Mutating a minibinder against a bacterial thioredoxin-dependent peroxiredoxin

The target peroxiredoxin: MIKEGERAPNFALKDASGKTWTLADFRGKPFVLYFYPKDNTPGCTTEACNFRDRYDEFKKRGIEVVGVSADSEKSHQSFAAKKNLPFILLSDPGKTTINAYGAAGEKKLYGRVFFGTIRCTFVIDGEGVVRKVFPKVTPAGHADEVLEWLSSVLNLG

The starting binder, 65 residues long: EKHFKYSKKLMRELVEIADEAEDDDEFDKKFLEVIADAGGDLEEAIDVFIKFYMGEEDEEIIDDD

Modelled complex:
Amino acid sequence: MIKEGERAPNFALKDASGKTWTLADFRGKPFVLYFYPKDNTPGCTTEACNFRDRYDEFKKRGIEVVGVSADSEKSHQSFAAKKNLPFILLSDPGKTTINAYGAAGEKKLYGRVFFGTIRCTFVIDGEGVVRKVFPKVTPAGHADEVLEWLSSVLNLG
Amino acid sequence: EKHFKYSKKLMRELVEIADEAEDDDEFDKKFLEVIADAGGDLEEAIDVFIKFYMGEEDEEIIDDD
């Protein structure tokens, strides 16, 4: 998993509308990049709704919230519409960005090995440097946890 | 052809178990408990679940939302 102080890996991923977003699009302001396993699951819904309910707090700080999963753009569009999610959801079906951030975890089920997305969050500063890693996230209260950390720091560049 | 049909709600519950389980043994145990309670076949459920978890389309899964 990418560590604090490292440069954030580049990405080029489509949001629910088909617009391509890159790391460079966030230059000049910090942003929150969170990875989650799968749209519409209870944990992922709780996490997304917590970010939604706190979204004004992030916007006051000029901080974008960006979610990433391997789900399709269509899945993200439906998920965002159903839960009124105001922030960006990026589709990584090839798992290139998930793997580059080290947000992939090995799962084993009755001897069958496959890879899932780890629920984790990165705070990336305006120069593209990772300033905080939440390496294993519990969905409930996570947006509040991120906001608390943001309030404790004096300079995110 | 199987008479038992897998639902999106069931698959999402299994994803939650996969995310929350502390180890492989807990994941195996809880997966079996959910599938057995629903009346499904374990071997088939594993194949259907892995496809669902990996983001693949599967006609074995019924949209029950």

The binder's three helices face a site with two main parts. The first helix lies along target residues Lys38 to Gly43, where a loop enters a helix, and reaches target Arg119. The other two meet the target's strands and connecting loop from Lys107 to Thr117, which display Leu109, Tyr110, Arg112 and Phe114.

All structures and outcomes here are computed rather than measured, so real binding may differ. Each variant is made from, and compared with, the baseline, meaning the best design so far. Mutated residues always belong to the binder.

1. Gly55, in a loop, only grazes target Lys38. What happens if we mutate Gly55 to Gln? Prediction: The ranking is about the same, and the baseline stays. Gln55 hydrogen-bonds to the backbone of target Pro37 and rests against Ala70 and Asp71, so added contacts need not bring a gain.

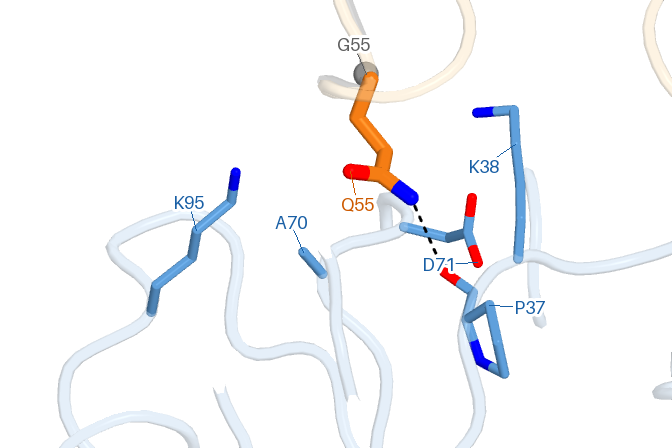
Gly55 to Gln near target Pro37, Lys38, Ala70 and Asp71, with the old residue gray, the new one orange and the target's residues blue. Dashes in these pictures mark polar contacts in a single prediction; the discussion ignores those that don't recur across predictions.

2. Phe27 lies against target Lys108, Leu109 and Phe114, while Asp47 forms a salt bridge with target Arg112. What follows from Phe27 to Val together with Asp47 to Trp? Prediction: This variant ranks lower. Val27 scarcely reaches Lys108 and Leu109, Trp47 finds no lasting partner, and binder Asp19 loses its salt bridge to target Arg119. Reduced packing, lost charge pairing or both could be responsible.

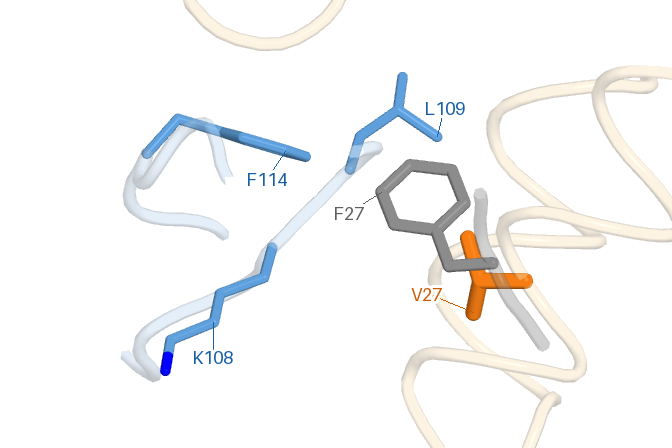
Phe27 to Val, with target Lys108, Leu109 and Phe114.

3. Ile50 sits against target Arg112 and Phe114, and Gly55 hardly meets target Lys38. How does Ile50 to Leu fare alongside Gly55 to Asn? Prediction: The modelled interface improves, and both mutations enter the baseline. Leu50 keeps the same partners, while Asn55 hydrogen-bonds to target Lys38 and the backbone of Ala70. Binder Tyr53 also gains a hydrogen bond to the backbone of target Thr117. The new polar contacts or a better-fitting leucine may help, but their effects cannot be separated.

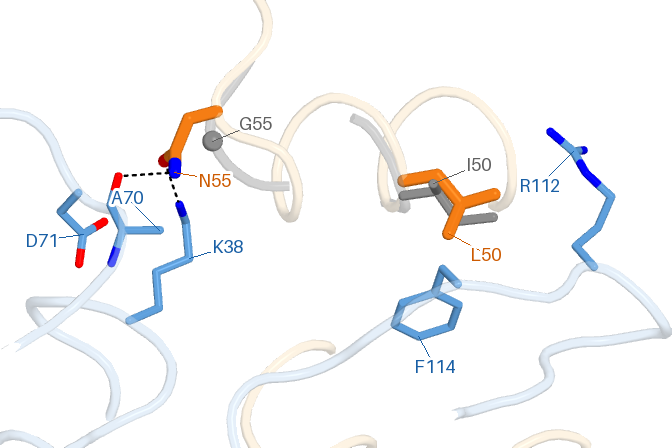
Ile50 to Leu and Gly55 to Asn, with target Lys38, Ala70, Arg112 and Phe114.

4. Glu16 touches target Pro42 and hydrogen-bonds to the backbone of Gly43, whereas Leu32 just brushes target Tyr110. What if we combine Glu16 to Val with Leu32 to Tyr? Prediction: The pair ranks far lower. Val16 still meets Pro42, but its side chain cannot hydrogen-bond, and Tyr32 remains peripheral. Losing the bond to Gly43 is a plausible cause, though the tyrosine may contribute.

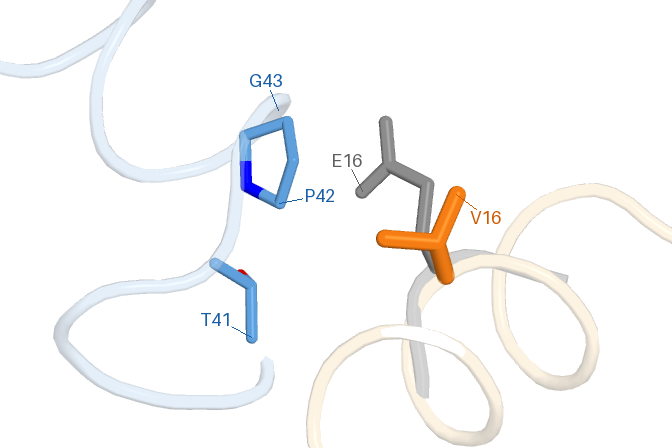
Glu16 to Val beside target Thr41, Pro42 and Gly43.

5. Asp28, in the second helix, rests on target Tyr110 and shares hydrogen bonds with it. What does Asp28 to Pro do? Prediction: The modelled interface deteriorates sharply. Pro28 touches target Leu109 and Tyr110 and keeps a hydrogen bond through its own backbone, but the bond to Tyr110's backbone disappears. Binder Phe27 also leaves target Leu109 and Phe114. Proline lacks both a carboxylate and a backbone amide hydrogen, and it probably shifts how this helix sits.

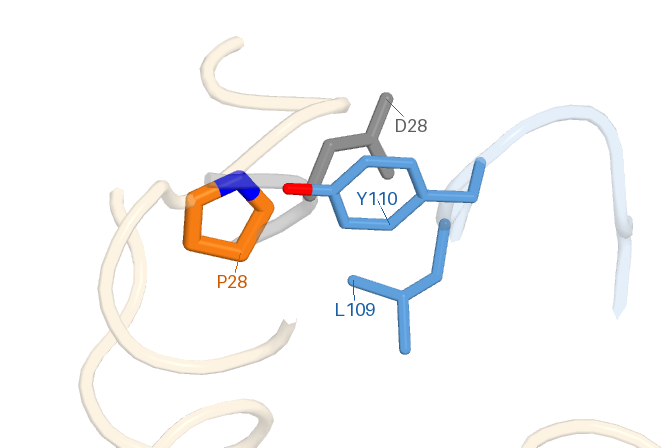
Asp28 to Pro near target Leu109 and Tyr110, with the old binder laid onto the new pose.

6. In the third helix, Leu42 contacts target Tyr110, and Ile46 contacts target Leu109, Tyr110 and Arg112. Where do Leu42 to Asp and Ile46 to Trp leave us? Prediction: The design ranks far lower. Its placement on the target is too uncertain to read new contacts. A charge beside the aromatic ring, or excess bulk at position 46, may disrupt the packing.

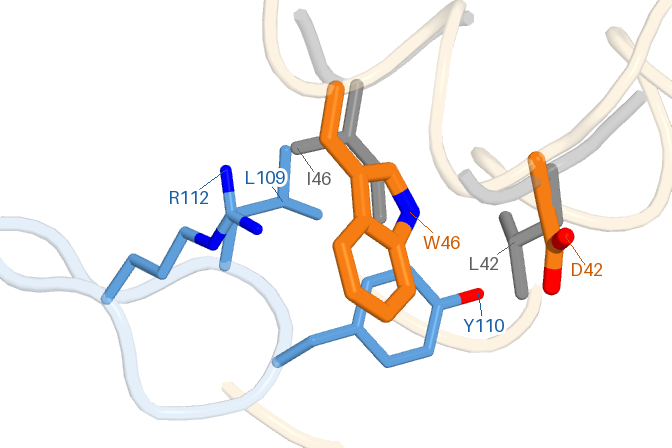
Leu42 to Asp and Ile46 to Trp, with target Leu109, Tyr110 and Arg112.

7. Arg12, in the first helix, leans on target Asn40 and Thr41. What would you expect from Arg12 to Trp? Prediction: It ranks lower. Trp12 touches the same residues, so the contacts do not explain the drop. A flexible, polar side chain may simply suit this polar loop better.

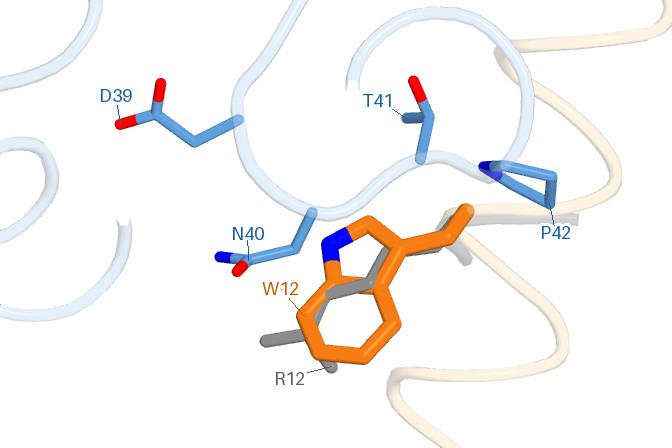
Arg12 to Trp beside target Asp39, Asn40, Thr41 and Pro42.

8. Leu50 lies against target Arg112 and Phe114. How does the design respond to Leu50 to Asp? Prediction: The modelled interface deteriorates greatly. Asp50 still touches Phe114 but makes no salt bridge with Arg112, and binder Tyr53 loses its bond to target Thr117. The likely cost is placing a carboxylate, which prefers water, against an aromatic surface.

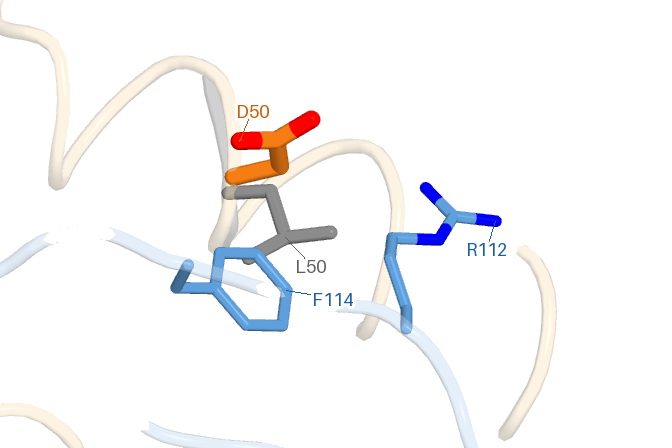
Leu50 to Asp, with target Arg112 and Phe114.

9. Asp19 touches target Pro37 and pairs with Arg119, while Phe31 rests on target Leu109. What comes of Asp19 to Ala plus Phe31 to Arg? Prediction: This combination ranks far lower. No reliable arrangement of the complex emerges. Removing a salt bridge and putting charge beside a leucine could each be harmful.

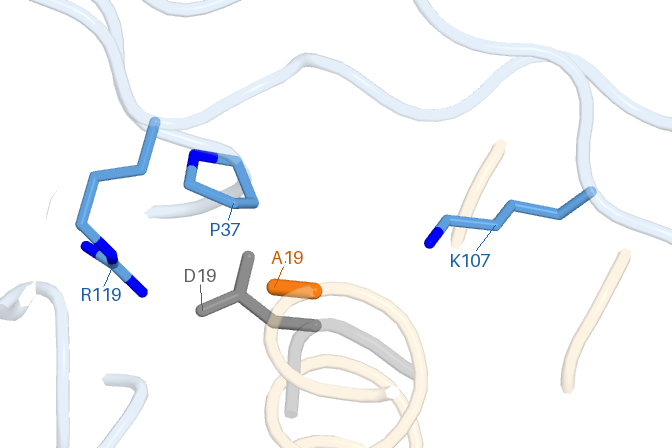
Asp19 to Ala near target Pro37, Lys107 and Arg119.

10. Phe27 now contacts target Leu109 and Phe114, and Ile46 still meets target Leu109, Tyr110 and Arg112. What about Phe27 to Arg with Ile46 to Glu? Prediction: The modelled interface deteriorates severely. Arg27 hydrogen-bonds to the backbone of target Lys108, while Glu46 bonds to the backbone of target Gly111 and pairs with Arg112. Contacts along the binder's first helix rearrange too. The new polar links apparently cannot replace the hydrophobic packing.

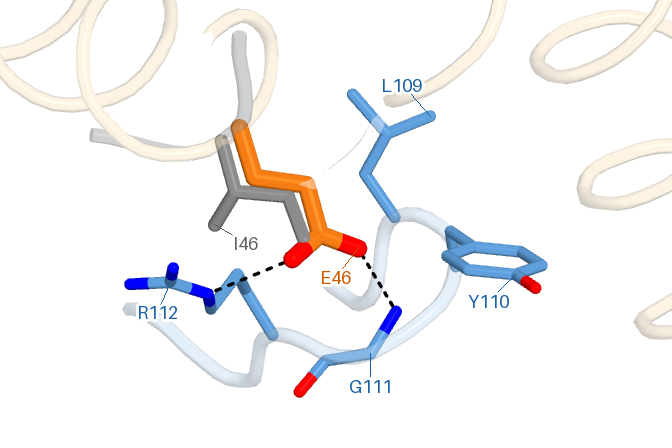
Ile46 to Glu, with target Leu109, Tyr110, Gly111 and Arg112.

11. Glu16 meets target Pro42 and the backbone of Gly43. What happens when we shorten it by one carbon, mutating Glu16 to Asp? Prediction: The variant ranks higher and becomes the baseline. Asp16 keeps those contacts and adds a hydrogen bond to target Thr41 and a salt bridge with Arg119. Binder Asp19 gains packing against Arg119 and bonds through its backbone to target Lys136. The shorter side chain seems to position its carboxylate better at the start of the target helix.

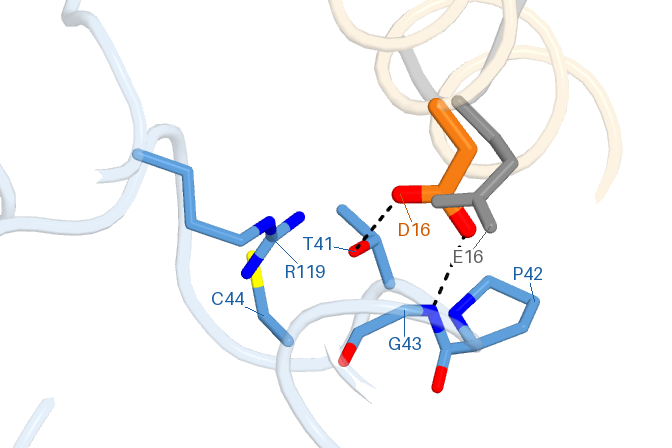
Glu16 to Asp among target Thr41, Pro42, Gly43, Cys44 and Arg119.

12. Leu32 makes only glancing contact with target Tyr110. How does Leu32 to Lys compare? Prediction: The ranking hardly moves, and the baseline is kept. Lys32 is just as marginal, which suggests that this position contributes little to the interface.

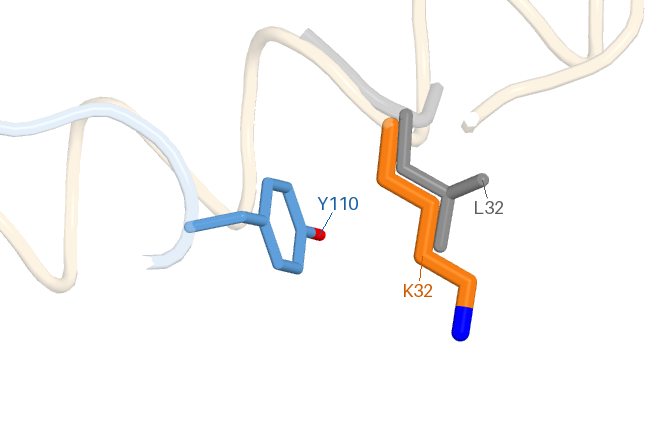
Leu32 to Lys near target Tyr110.

13. Lys5 sits in a loop with no persistent target contact. What is the effect of Lys5 to Arg? Prediction: The modelled interface is essentially unchanged, and the mutation is not carried forward. Arg5 finds no regular partner either, and it preserves the charge, which probably explains the tie.

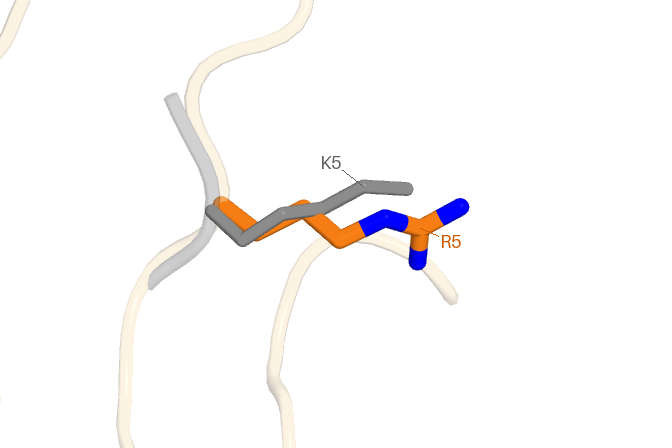
Lys5 to Arg, with no target residue close enough to be drawn.

14. Ala36 has no stable target partner, while Ile46 touches target Leu109, Tyr110 and Arg112. What do Ala36 to Glu and Ile46 to Val do together? Prediction: The variant ranks about level with the baseline, which stays. Glu36 remains out of contact, and Val46 keeps only Leu109. That hydrophobic contact may be enough at this position.

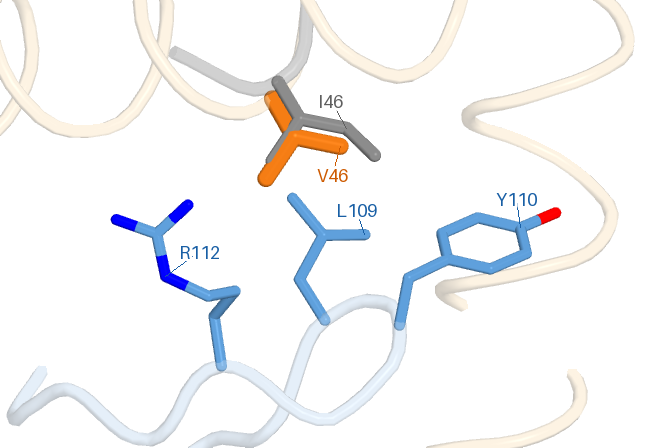
Ile46 to Val, with target Leu109, Tyr110 and Arg112.

15. Phe27 rests on target Leu109 and Phe114, and Tyr53 lies on target Phe114 and Gly116 while bonding to the backbone of Thr117. How do Phe27 to Ala and Tyr53 to Trp turn out? Prediction: Together they rank far lower. Ala27 scarcely reaches Leu109. Trp53 retains its packing, adds target Lys107 and bonds to the backbone of Phe115 instead, while binder Asp16 loses its salt bridge to target Arg119. Removing the ring at position 27 is a likely cause, although neither mutation is tested alone.

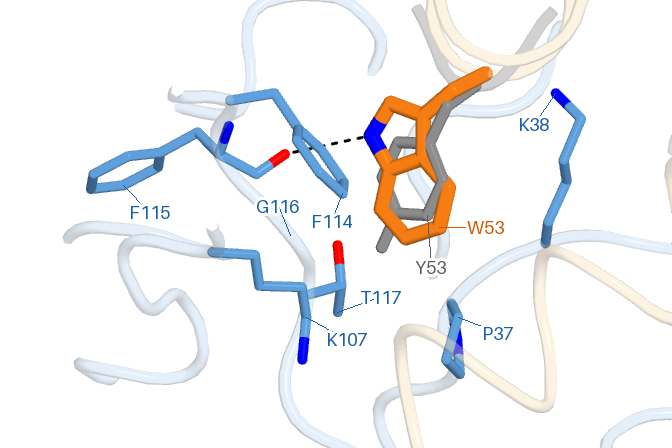
Tyr53 to Trp near target Lys107, Phe114, Phe115, Gly116 and Thr117.

16. Leu32 skims target Tyr110, and Ile46 contacts target Leu109, Tyr110 and Arg112. What results from pairing Leu32 to Lys with Ile46 to Val? Prediction: There is no appreciable change in rank, and neither mutation is kept. Lys32 stays at the edge and Val46 touches only Leu109, again suggesting that a smaller hydrophobic residue suffices.

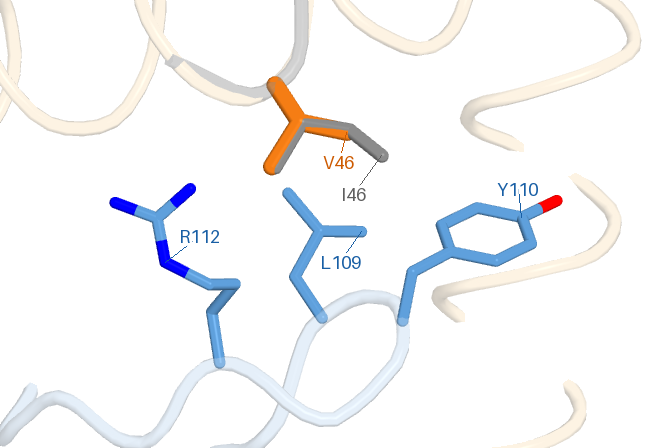
Ile46 to Val beside target Leu109, Tyr110 and Arg112.

The best design overall is variant 11, which carries Glu16 to Asp, Ile50 to Leu and Gly55 to Asn. It ranks far higher than the start, and its interface is predicted with confidence.

Its sequence: EKHFKYSKKLMRELVDIADEAEDDDEFDKKFLEVIADAGGDLEEAIDVFLKFYMNEEDEEIIDDD

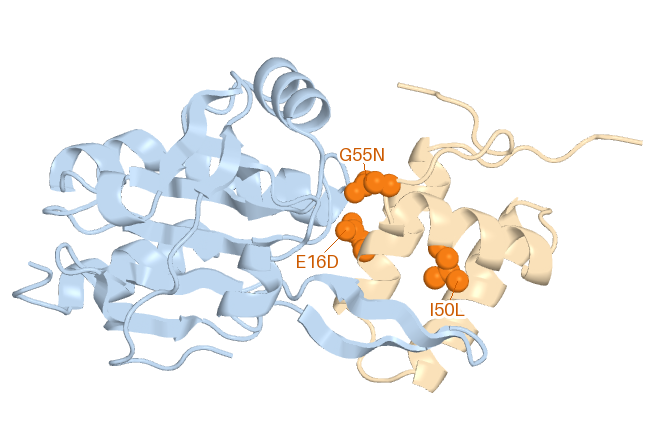
The final complex, with the target pale blue, the binder pale orange and the side chains that differ from the start as orange spheres.

What, then, does this target want from a binder? The predictions favor hydrophobic side chains over target Leu109, Tyr110 and Phe114, supplied by binder Phe27, Phe31, Leu42, Ile46, Leu50 and Tyr53. Valine appears acceptable at position 46, but every variant that puts a charge into this group or replaces Phe27 ranks lower. Most of that evidence comes from paired mutations, with only position 50 tested alone.

Around this patch, the predictions favor well-placed polar groups on the binder: Asp16 by target Thr41, Gly43 and Arg119, Asp28 at the backbone of target Tyr110, and arginine over tryptophan at position 12. Binder Asp19, Asp47 and Asn55 also make polar contacts, though their individual worth is less certain, while the changes at positions 5 and 36 and lysine at 32 appear neutral. The models argue against proline at position 28, and against trading hydrophobic packing for charge, even when new salt bridges form.